The target was a YdhG-like domain-containing protein from Lentilactobacillus, possibly represented here by a single domain. Its binding site was a largely helical surface bordered by loops, and the binder was a nanobody. Residues are numbered sequentially along each chain, without antibody numbering. All structures and effects described here were predicted by modelling, and none was measured experimentally.

Target sequence: MPKKPSVRNFNEYVSISAPGAQPLLIGLRNQILSETESVSETISWSQPFFVLPDKKISTSAYKDHVSLQTSLDLTDSITSQAKAAGYTTGQKRLNIKFDQELPTQIISEIIKQSANP

Starting nanobody: QVQLVESGGGVVQAGGSLRLSCAASGSLSRFRIVAWYRQAPGNVRRLVAAITSRRGFRNYEDSVRGRFTISRDNAENTVSLQMNSLKPEDTAIYYCNVWIWESSRRRYEGSWGQGTQVTVSS

Predicted starting complex, target first:
Amino acid sequence: MPKKPSVRNFNEYVSISAPGAQPLLIGLRNQILSETESVSETISWSQPFFVLPDKKISTSAYKDHVSLQTSLDLTDSITSQAKAAGYTTGQKRLNIKFDQELPTQIISEIIKQSANP
Amino acid sequence: QVQLVESGGGVVQAGGSLRLSCAASGSLSRFRIVAWYRQAPGNVRRLVAAITSRRGFRNYEDSVRGRFTISRDNAENTVSLQMNSLKPEDTAIYYCNVWIWESSRRRYEGSWGQGTQVTVSS
């Protein structure tokens, strides 16, 4: 991939992302903003961050998936739910392929984990 | 395939208002995401506002928050963008955009209108 152009906000990030990523990114942002009360948005390392009092959530788009990443390790409950529903995870992230729907319940649990100290 | 037809664009003085409408073929209840984008000359098309089917949360670009309102009317099969307190910087082509989950193809499928010009004069 060529180096991404500089982005200043989430909507610019969506606009330059692969077409398949755009609905996922829009859905992720809306869910994060609707389920948090004290969150600020910023761009760091050329990707969107949602900054909570002690935690961060970030989103990133790749050529065939989107990732939701947290500053905390995902709980065993979250990773088990994700695997049972066919999603892959890393230690601190959930991956959503372009051929998958947003897993809104799993995303809600990740947001809850990050918003509650 | 979803067909989208925008209307409501035009020329307006700064401080004025416009209401953009987007008529959709098929039922709006199928749309997971409804959005408006805009493209100013020489710039990329940028997301202005969006509603998802879940939660109904309305998301806005910071420069339009408090001035623009996105809405959907499932009974009338329309998506609207109410634009108040318009500024010259709002001059752009505005595009209606929707996404459905197409289960047979296992992907989100997007549709775009042809765009409607909004011009805000000082």
């Amino acid at each position: 991939m060529p180096k991404k152009p500089s982005v200043r906000n989430f909507n610019e990030y969506v606009s330059i992302s692969a077409p398949g990523a755009q609905p996922l990114l829009i859905g992720l942002r809306n869910q994060i903003l609707s389920e948090t009360e004290s969150v600020s948005e910023t761009i760091s390392w050329s990707q969107p961050f949602f900054v909570l009092p002690d935690k961060k959530i970030s989103t990133s788009a790749y050529k065939d998936h989107v990732s939701l990443q947290t500053s905390l390790d995902l709980t065993d409950s979250i990773t088990s739910q994700a695997k049972a529903a066919g999603y892959t995870t890393g230690q601190k992230r959930l991956n959503i392929k372009f051929d998958q729907e947003l897993p809104t319940q799993i995303i809600s649990e990740i947001i809850k984990q990050s918003a509650n100290p | 395939q979803v067909q989208l037809v925008e209307s409501g664009g035009g020329v307006v003085q700064a401080g004025g208002s416009l209401r953009l409408s987007c008529a959709a073929s098929g039922s709006l209840s199928r749309f997971r995401i409804v959005a408006w984008y805009r493209q100013a000359p020489g710039n990329v098309r940028r997301l202005v506002a969006a509603i998802t089917s879940r939660r109904g949360f309305r998301n806005y670009e910071d420069s339009v928050r408090g001035r623009f309102t996105i809405s959907r009317d499932n009974a009338e099969n329309t998506v609207s963008l109410q634009m108040n307190s318009l500024k010259p910087e709002d001059t752009a082509i505005y595009y209606c955009n929707v996404w459905i989950w197409e289960s047979s193809r296992r992907r989100y499928e997007g549709s775009w209108g042809q765009g409607t010009q909004v011009t805000v004069s000082s």

In the starting model, the nanobody's CDR1 lay against target P23 and I26 and formed a salt bridge with E101. CDR2 covered target R29, N30, L33, S34 and T104, while CDR3 reached P23, L24 and the loop from D99 to L102. The framework met target N11, E12, S15 and Q22. Each variant was compared with its parent, the best design up to that point.

For the variant with W to L at position 99, in CDR3, the predicted strength of binding shrank sharply. The parent's tryptophan had rested on target P23, a pairing in which a flat aromatic face suits the proline ring. With leucine, no reliable complex emerged, so its contacts could not be assessed. The short, branched side chain may have fitted the space poorly.

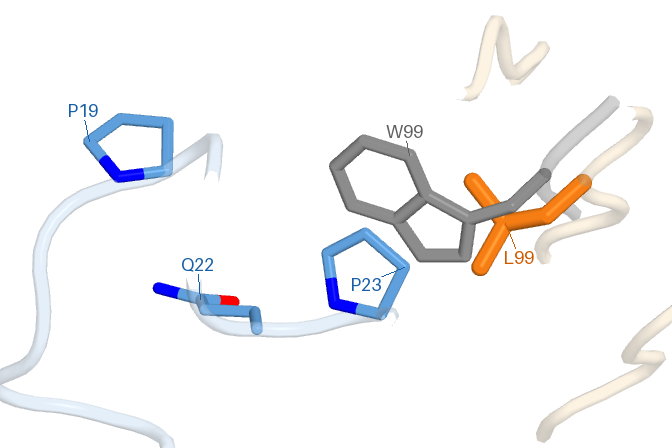
W to L at position 99 near target P19, Q22 and P23, with the old side chain in gray, the new in orange and the target in blue. Only one of the repeated predictions is pictured each time, with dashes for its possible hydrogen bonds; the text counts only contacts that most of the models share.

As far as binding the target went, R to Y at position 54, in CDR2, was predicted to be beneficial. Arginine had lain against target T104 and hydrogen bonded to it. Tyrosine stayed against T104, added packing on Q31 and formed a hydrogen bond with E35. A rigid ring with a polar tip plausibly suited this partly polar surface better. This variant became the parent.

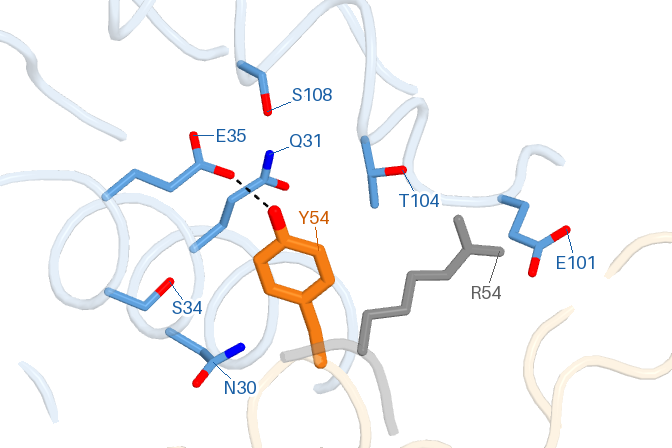
R to Y at position 54, with target residues including Q31, E35 and T104.

With T to V at position 52, also in CDR2, the binder roughly kept its predicted affinity. Valine, similar in shape to threonine, preserved the packing on target I26 and N30 but could not hydrogen bond to N30. Binder Y108 also lost contact with target E101 and L102. The threonine hydroxyl thus appeared dispensable, though the swap was not adopted.

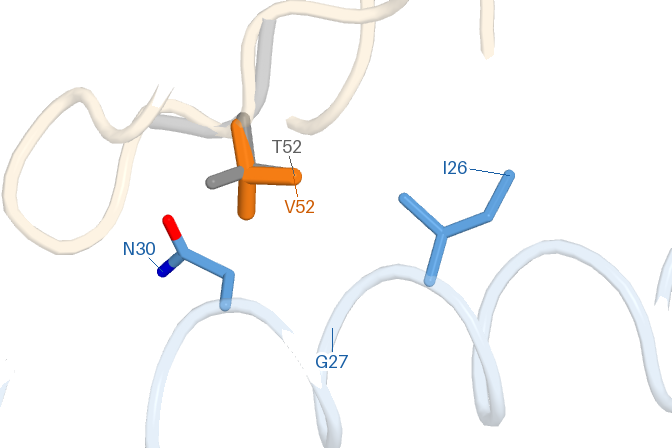
T to V at position 52, with target I26, G27 and N30.

For T to E at the same position, the computed strength of binding fell steeply. Glutamate made no consistent contact in place of threonine's with target I26 and N30, and the salt bridge from binder R32 to target E101 disappeared. Taken with the valine result, this suggested a space suited to a compact, uncharged residue.

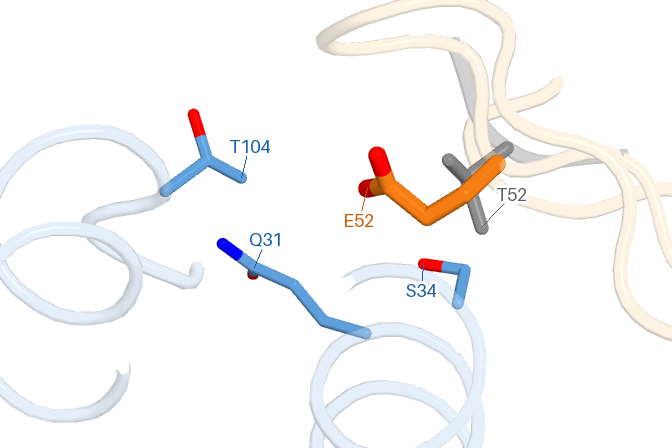
T to E at position 52, with the old binder laid onto the new pose beside target Q31, S34 and T104.

The swap of R to K at position 55, in CDR2, was neutral for modelled binding. Arginine had contacted target S34 and E35 and hydrogen bonded to the S34 backbone, whereas lysine only grazed them. Framework R46 and L47 gained contacts with target E12 and N11, respectively. Either those gains compensated or the arginine contributed little, and the parent was retained.

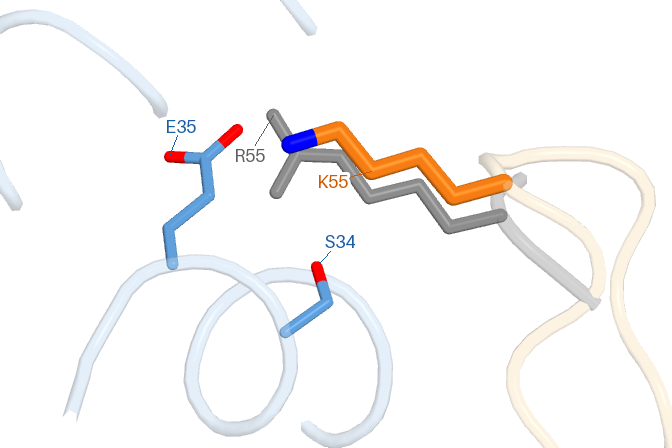
R to K at position 55, with target S34 and E35.

The variant with W to Q at position 101, in CDR3, lost much of its predicted affinity. Tryptophan had spread across target D99, Q100 and E101, while glutamine reached only E101. Its new hydrogen bond there apparently could not replace the broad cover of the indole, even on so polar a loop.

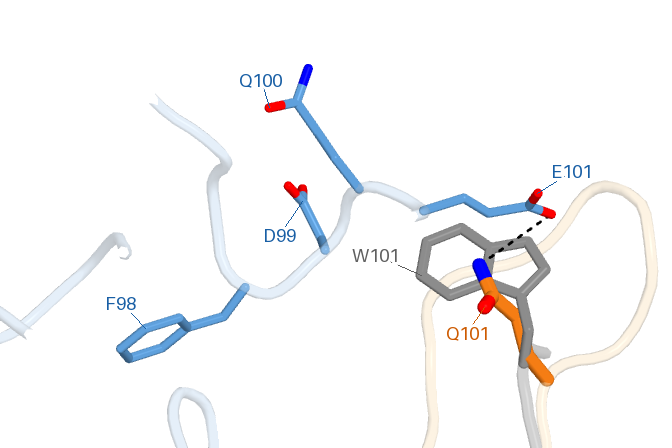
W to Q at position 101, with the target loop from F98 to E101.

When I to L at position 51 was combined with R to T at position 55, both in CDR2, the predicted strength of binding grew. Isoleucine had made no lasting contact, and leucine merely brushed target N30. Threonine gave up arginine's backbone hydrogen bond and E35 contact, settling against target Q31 and S34. Binder N59 gained packing on target N30, and framework R45 and L47 gained backbone hydrogen bonds to target S15 and N11. Neither swap was tried alone, so neither could be credited separately. Both passed into the new parent.

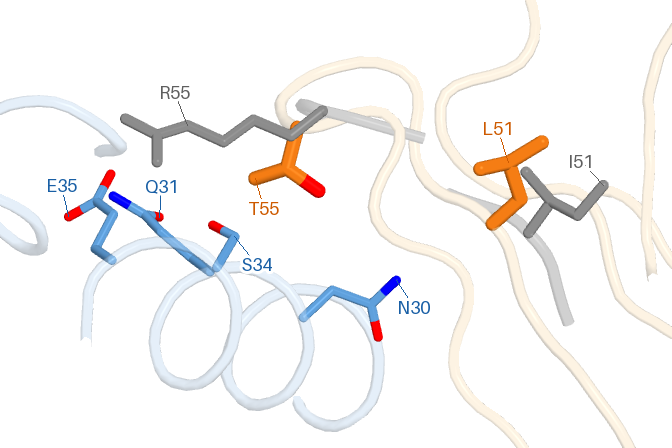
I to L at position 51 and R to T at position 55, with target N30, Q31, S34 and E35.

In the predictions, F to N at position 57, in CDR2, was highly detrimental to binding. Phenylalanine had lain across target N30, L33 and S34. Asparagine kept the backbone hydrogen bond to N30 but none of that packing, and the contacts just gained by binder R45, L47 and N59 vanished. A small polar group was presumably a poor partner for the target's leucine.

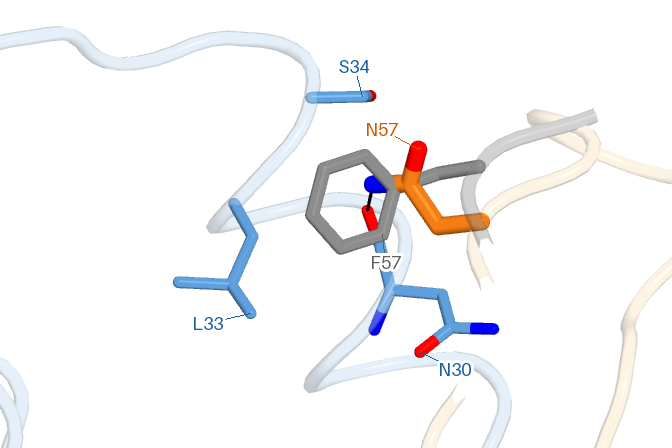
F to N at position 57, with target N30, L33 and S34.

With F to V at position 57, the binder again lost a great deal of computed affinity. Valine retained the backbone hydrogen bond and touched target S34, but no longer packed against N30 or L33. Hydrophobic character alone seemed insufficient without the reach of the ring.

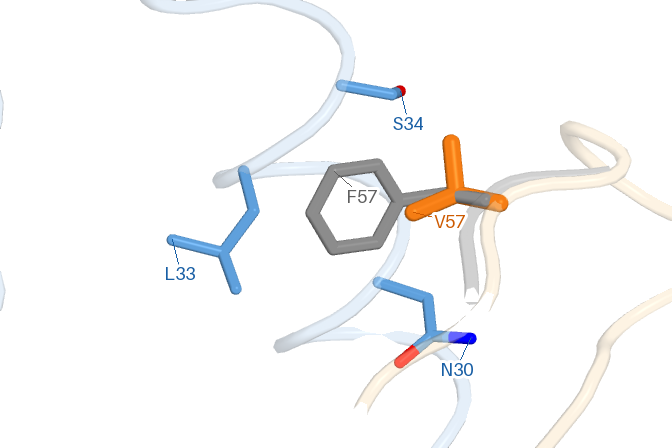
F to V at position 57, with target N30, L33 and S34.

For T to S at position 55, the modelled strength of binding persisted. Serine exchanged threonine's packing on target Q31 and S34 for a hydrogen bond to N30. Binder T52 and Y54 gained hydrogen bonds to target N30 and Q31, respectively, while binder N59 lost its bond to N30. The polar network seemed to rearrange at little cost, and threonine stayed.

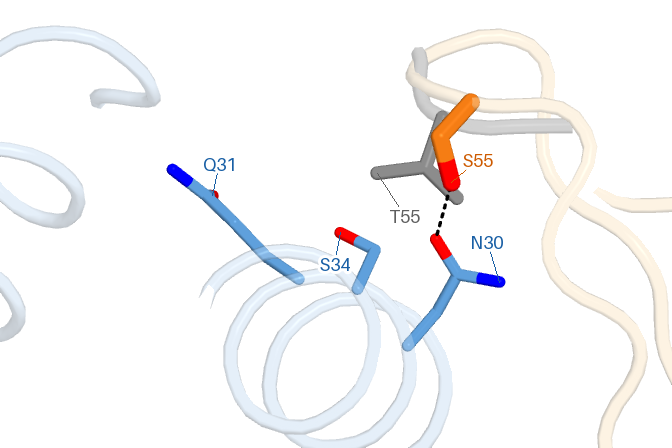
T to S at position 55, with target N30, Q31 and S34.

As far as predicted binding went, R to K at position 32, in CDR1, was neutral. Lysine maintained the salt bridge with target E101, although binder N59 no longer packed against target N30. Either positive side chain appeared adequate, and the parent kept its arginine.

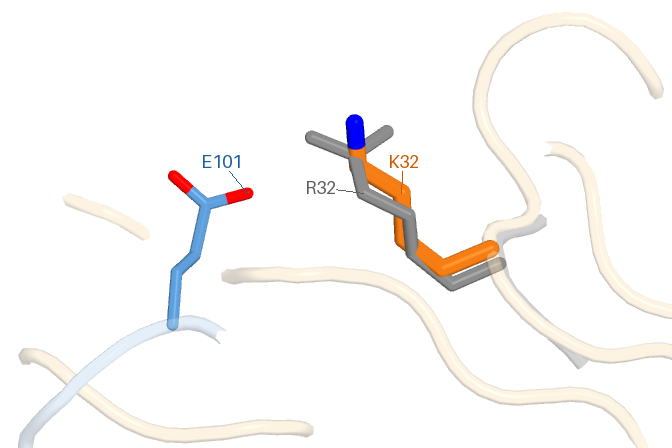
R to K at position 32, with target E101.

The variant with N to Q at position 59, in CDR2, gained predicted affinity. Asparagine had packed against and hydrogen bonded to target R29 and N30. Glutamine kept the bond to R29 and the packing on N30, and its extra methylene probably enabled its new hydrogen bond to the I26 backbone. Binder T52 and T55 now hydrogen bonded to target N30, while binder F57 stopped packing on it and binder L47 lost its backbone bond to target S15. This variant became the parent.

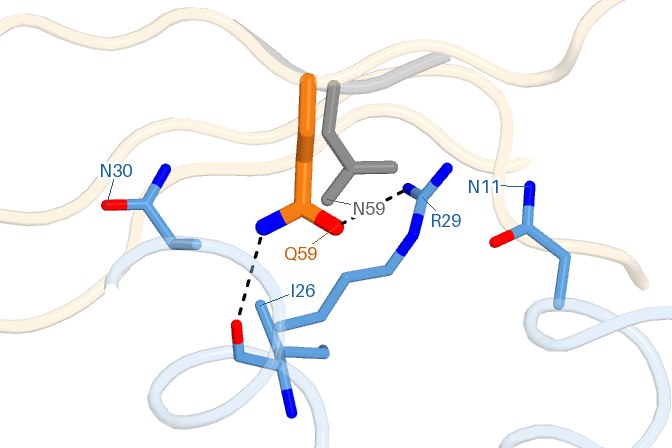
N to Q at position 59, with target N11, I26, R29 and N30.

For F to M at position 57, the expected strength of binding dropped sharply. Methionine still touched target L33 but lost phenylalanine's packing on S34 and the backbone hydrogen bond to N30. Framework R46 no longer lay near the similarly charged target R8, but any relief was evidently too small. A flexible chain seemed unable to stand in for the ring.

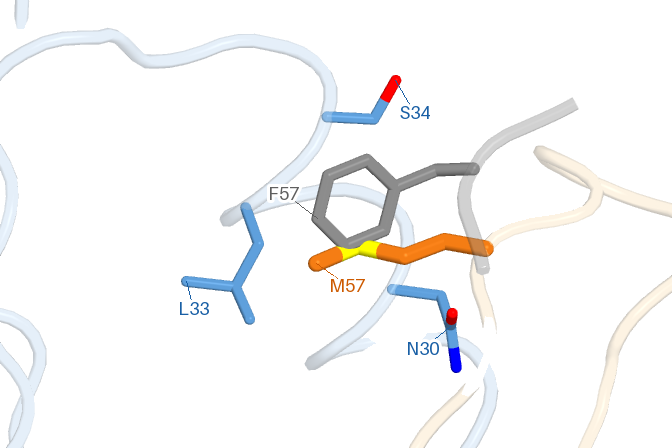
F to M at position 57, with target N30, L33 and S34.

Repeated in the current parent, F to V at position 57 was detrimental to predicted binding, though less severely than before. Valine again kept the backbone hydrogen bond and the contact with target S34 while losing L33. Binder L47 regained its bond to target S15 and binder T55 packed against target N30, which may have softened the loss.

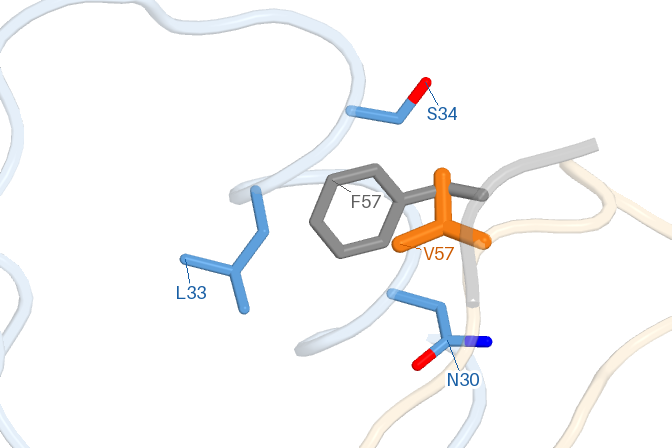
F to V at position 57, with target N30, L33 and S34.

With W to M at position 99, the binder essentially kept its computed affinity. Methionine rested on target P23 as tryptophan had. Binder Y54 gained a hydrogen bond to target E101 and binder T55 touched target Q31, but binder R45 lost its bond to target S15 and binder D62 approached the likewise negative target E41. An aromatic ring thus seemed unnecessary here, perhaps because methionine could adapt where leucine could not. The parent was unchanged.

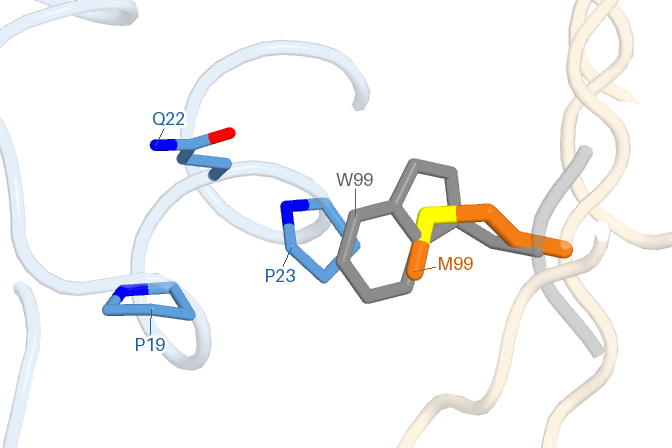
W to M at position 99, with target P19, Q22 and P23.

When I to T at position 33, in CDR1, was paired with Y to K at position 108, in CDR3, the predicted strength of binding shrank drastically. Isoleucine had covered target P23 and I26, while tyrosine had lain against P23, L24 and E101 and hydrogen bonded to the L102 backbone. The variant yielded no dependable pose. Both swaps put more polar groups against a hydrophobic patch, a plausible cause, but their effects could not be separated.

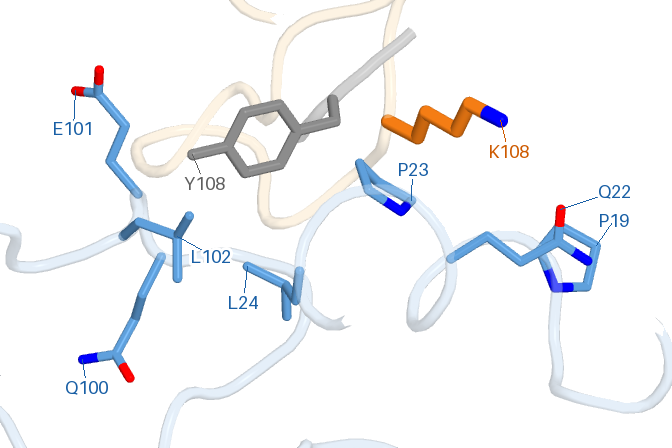
Y to K at position 108, with the variant laid onto the earlier design's pose near target P23, L24, E101 and L102.

The best design overall carried L51, Y54, T55 and Q59, all in CDR2. It had a confidently modelled interface and was predicted to bind far better than the starting nanobody. In this final model, binder Y54 rested on target L102 and T104.

Final nanobody: QVQLVESGGGVVQAGGSLRLSCAASGSLSRFRIVAWYRQAPGNVRRLVAALTSYTGFRQYEDSVRGRFTISRDNAENTVSLQMNSLKPEDTAIYYCNVWIWESSRRRYEGSWGQGTQVTVSS

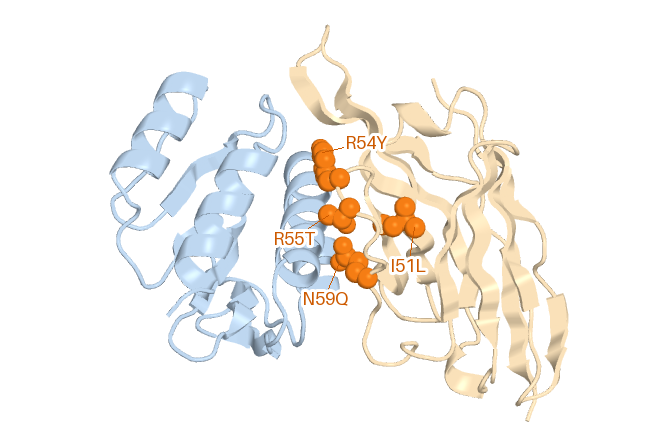
The whole final complex, with the target in pale blue, the binder in pale orange and the side chains that differ from the start as orange spheres.

Taken together, the predictions favored broad aromatic side chains at binder F57, over target L33 and S34, and at W101, over the loop from D99 to E101. They also favored hydrophobic cover of target P23 and its neighbors, supplied by binder I33, Y108 and either tryptophan or methionine at position 99. Around the target's polar helical surface, they preferred tyrosine at binder position 54 and glutamine at 59, with a compact, uncharged residue at 52. Threonine or serine served at 55, alongside leucine at 51, and either arginine or lysine at 32 paired with target E101. The swaps to avoid, on these predictions, were glutamate at 52, leucine at 99, glutamine at 101, any of the tested nonaromatic residues at 57, and the joint introduction of threonine at 33 and lysine at 108.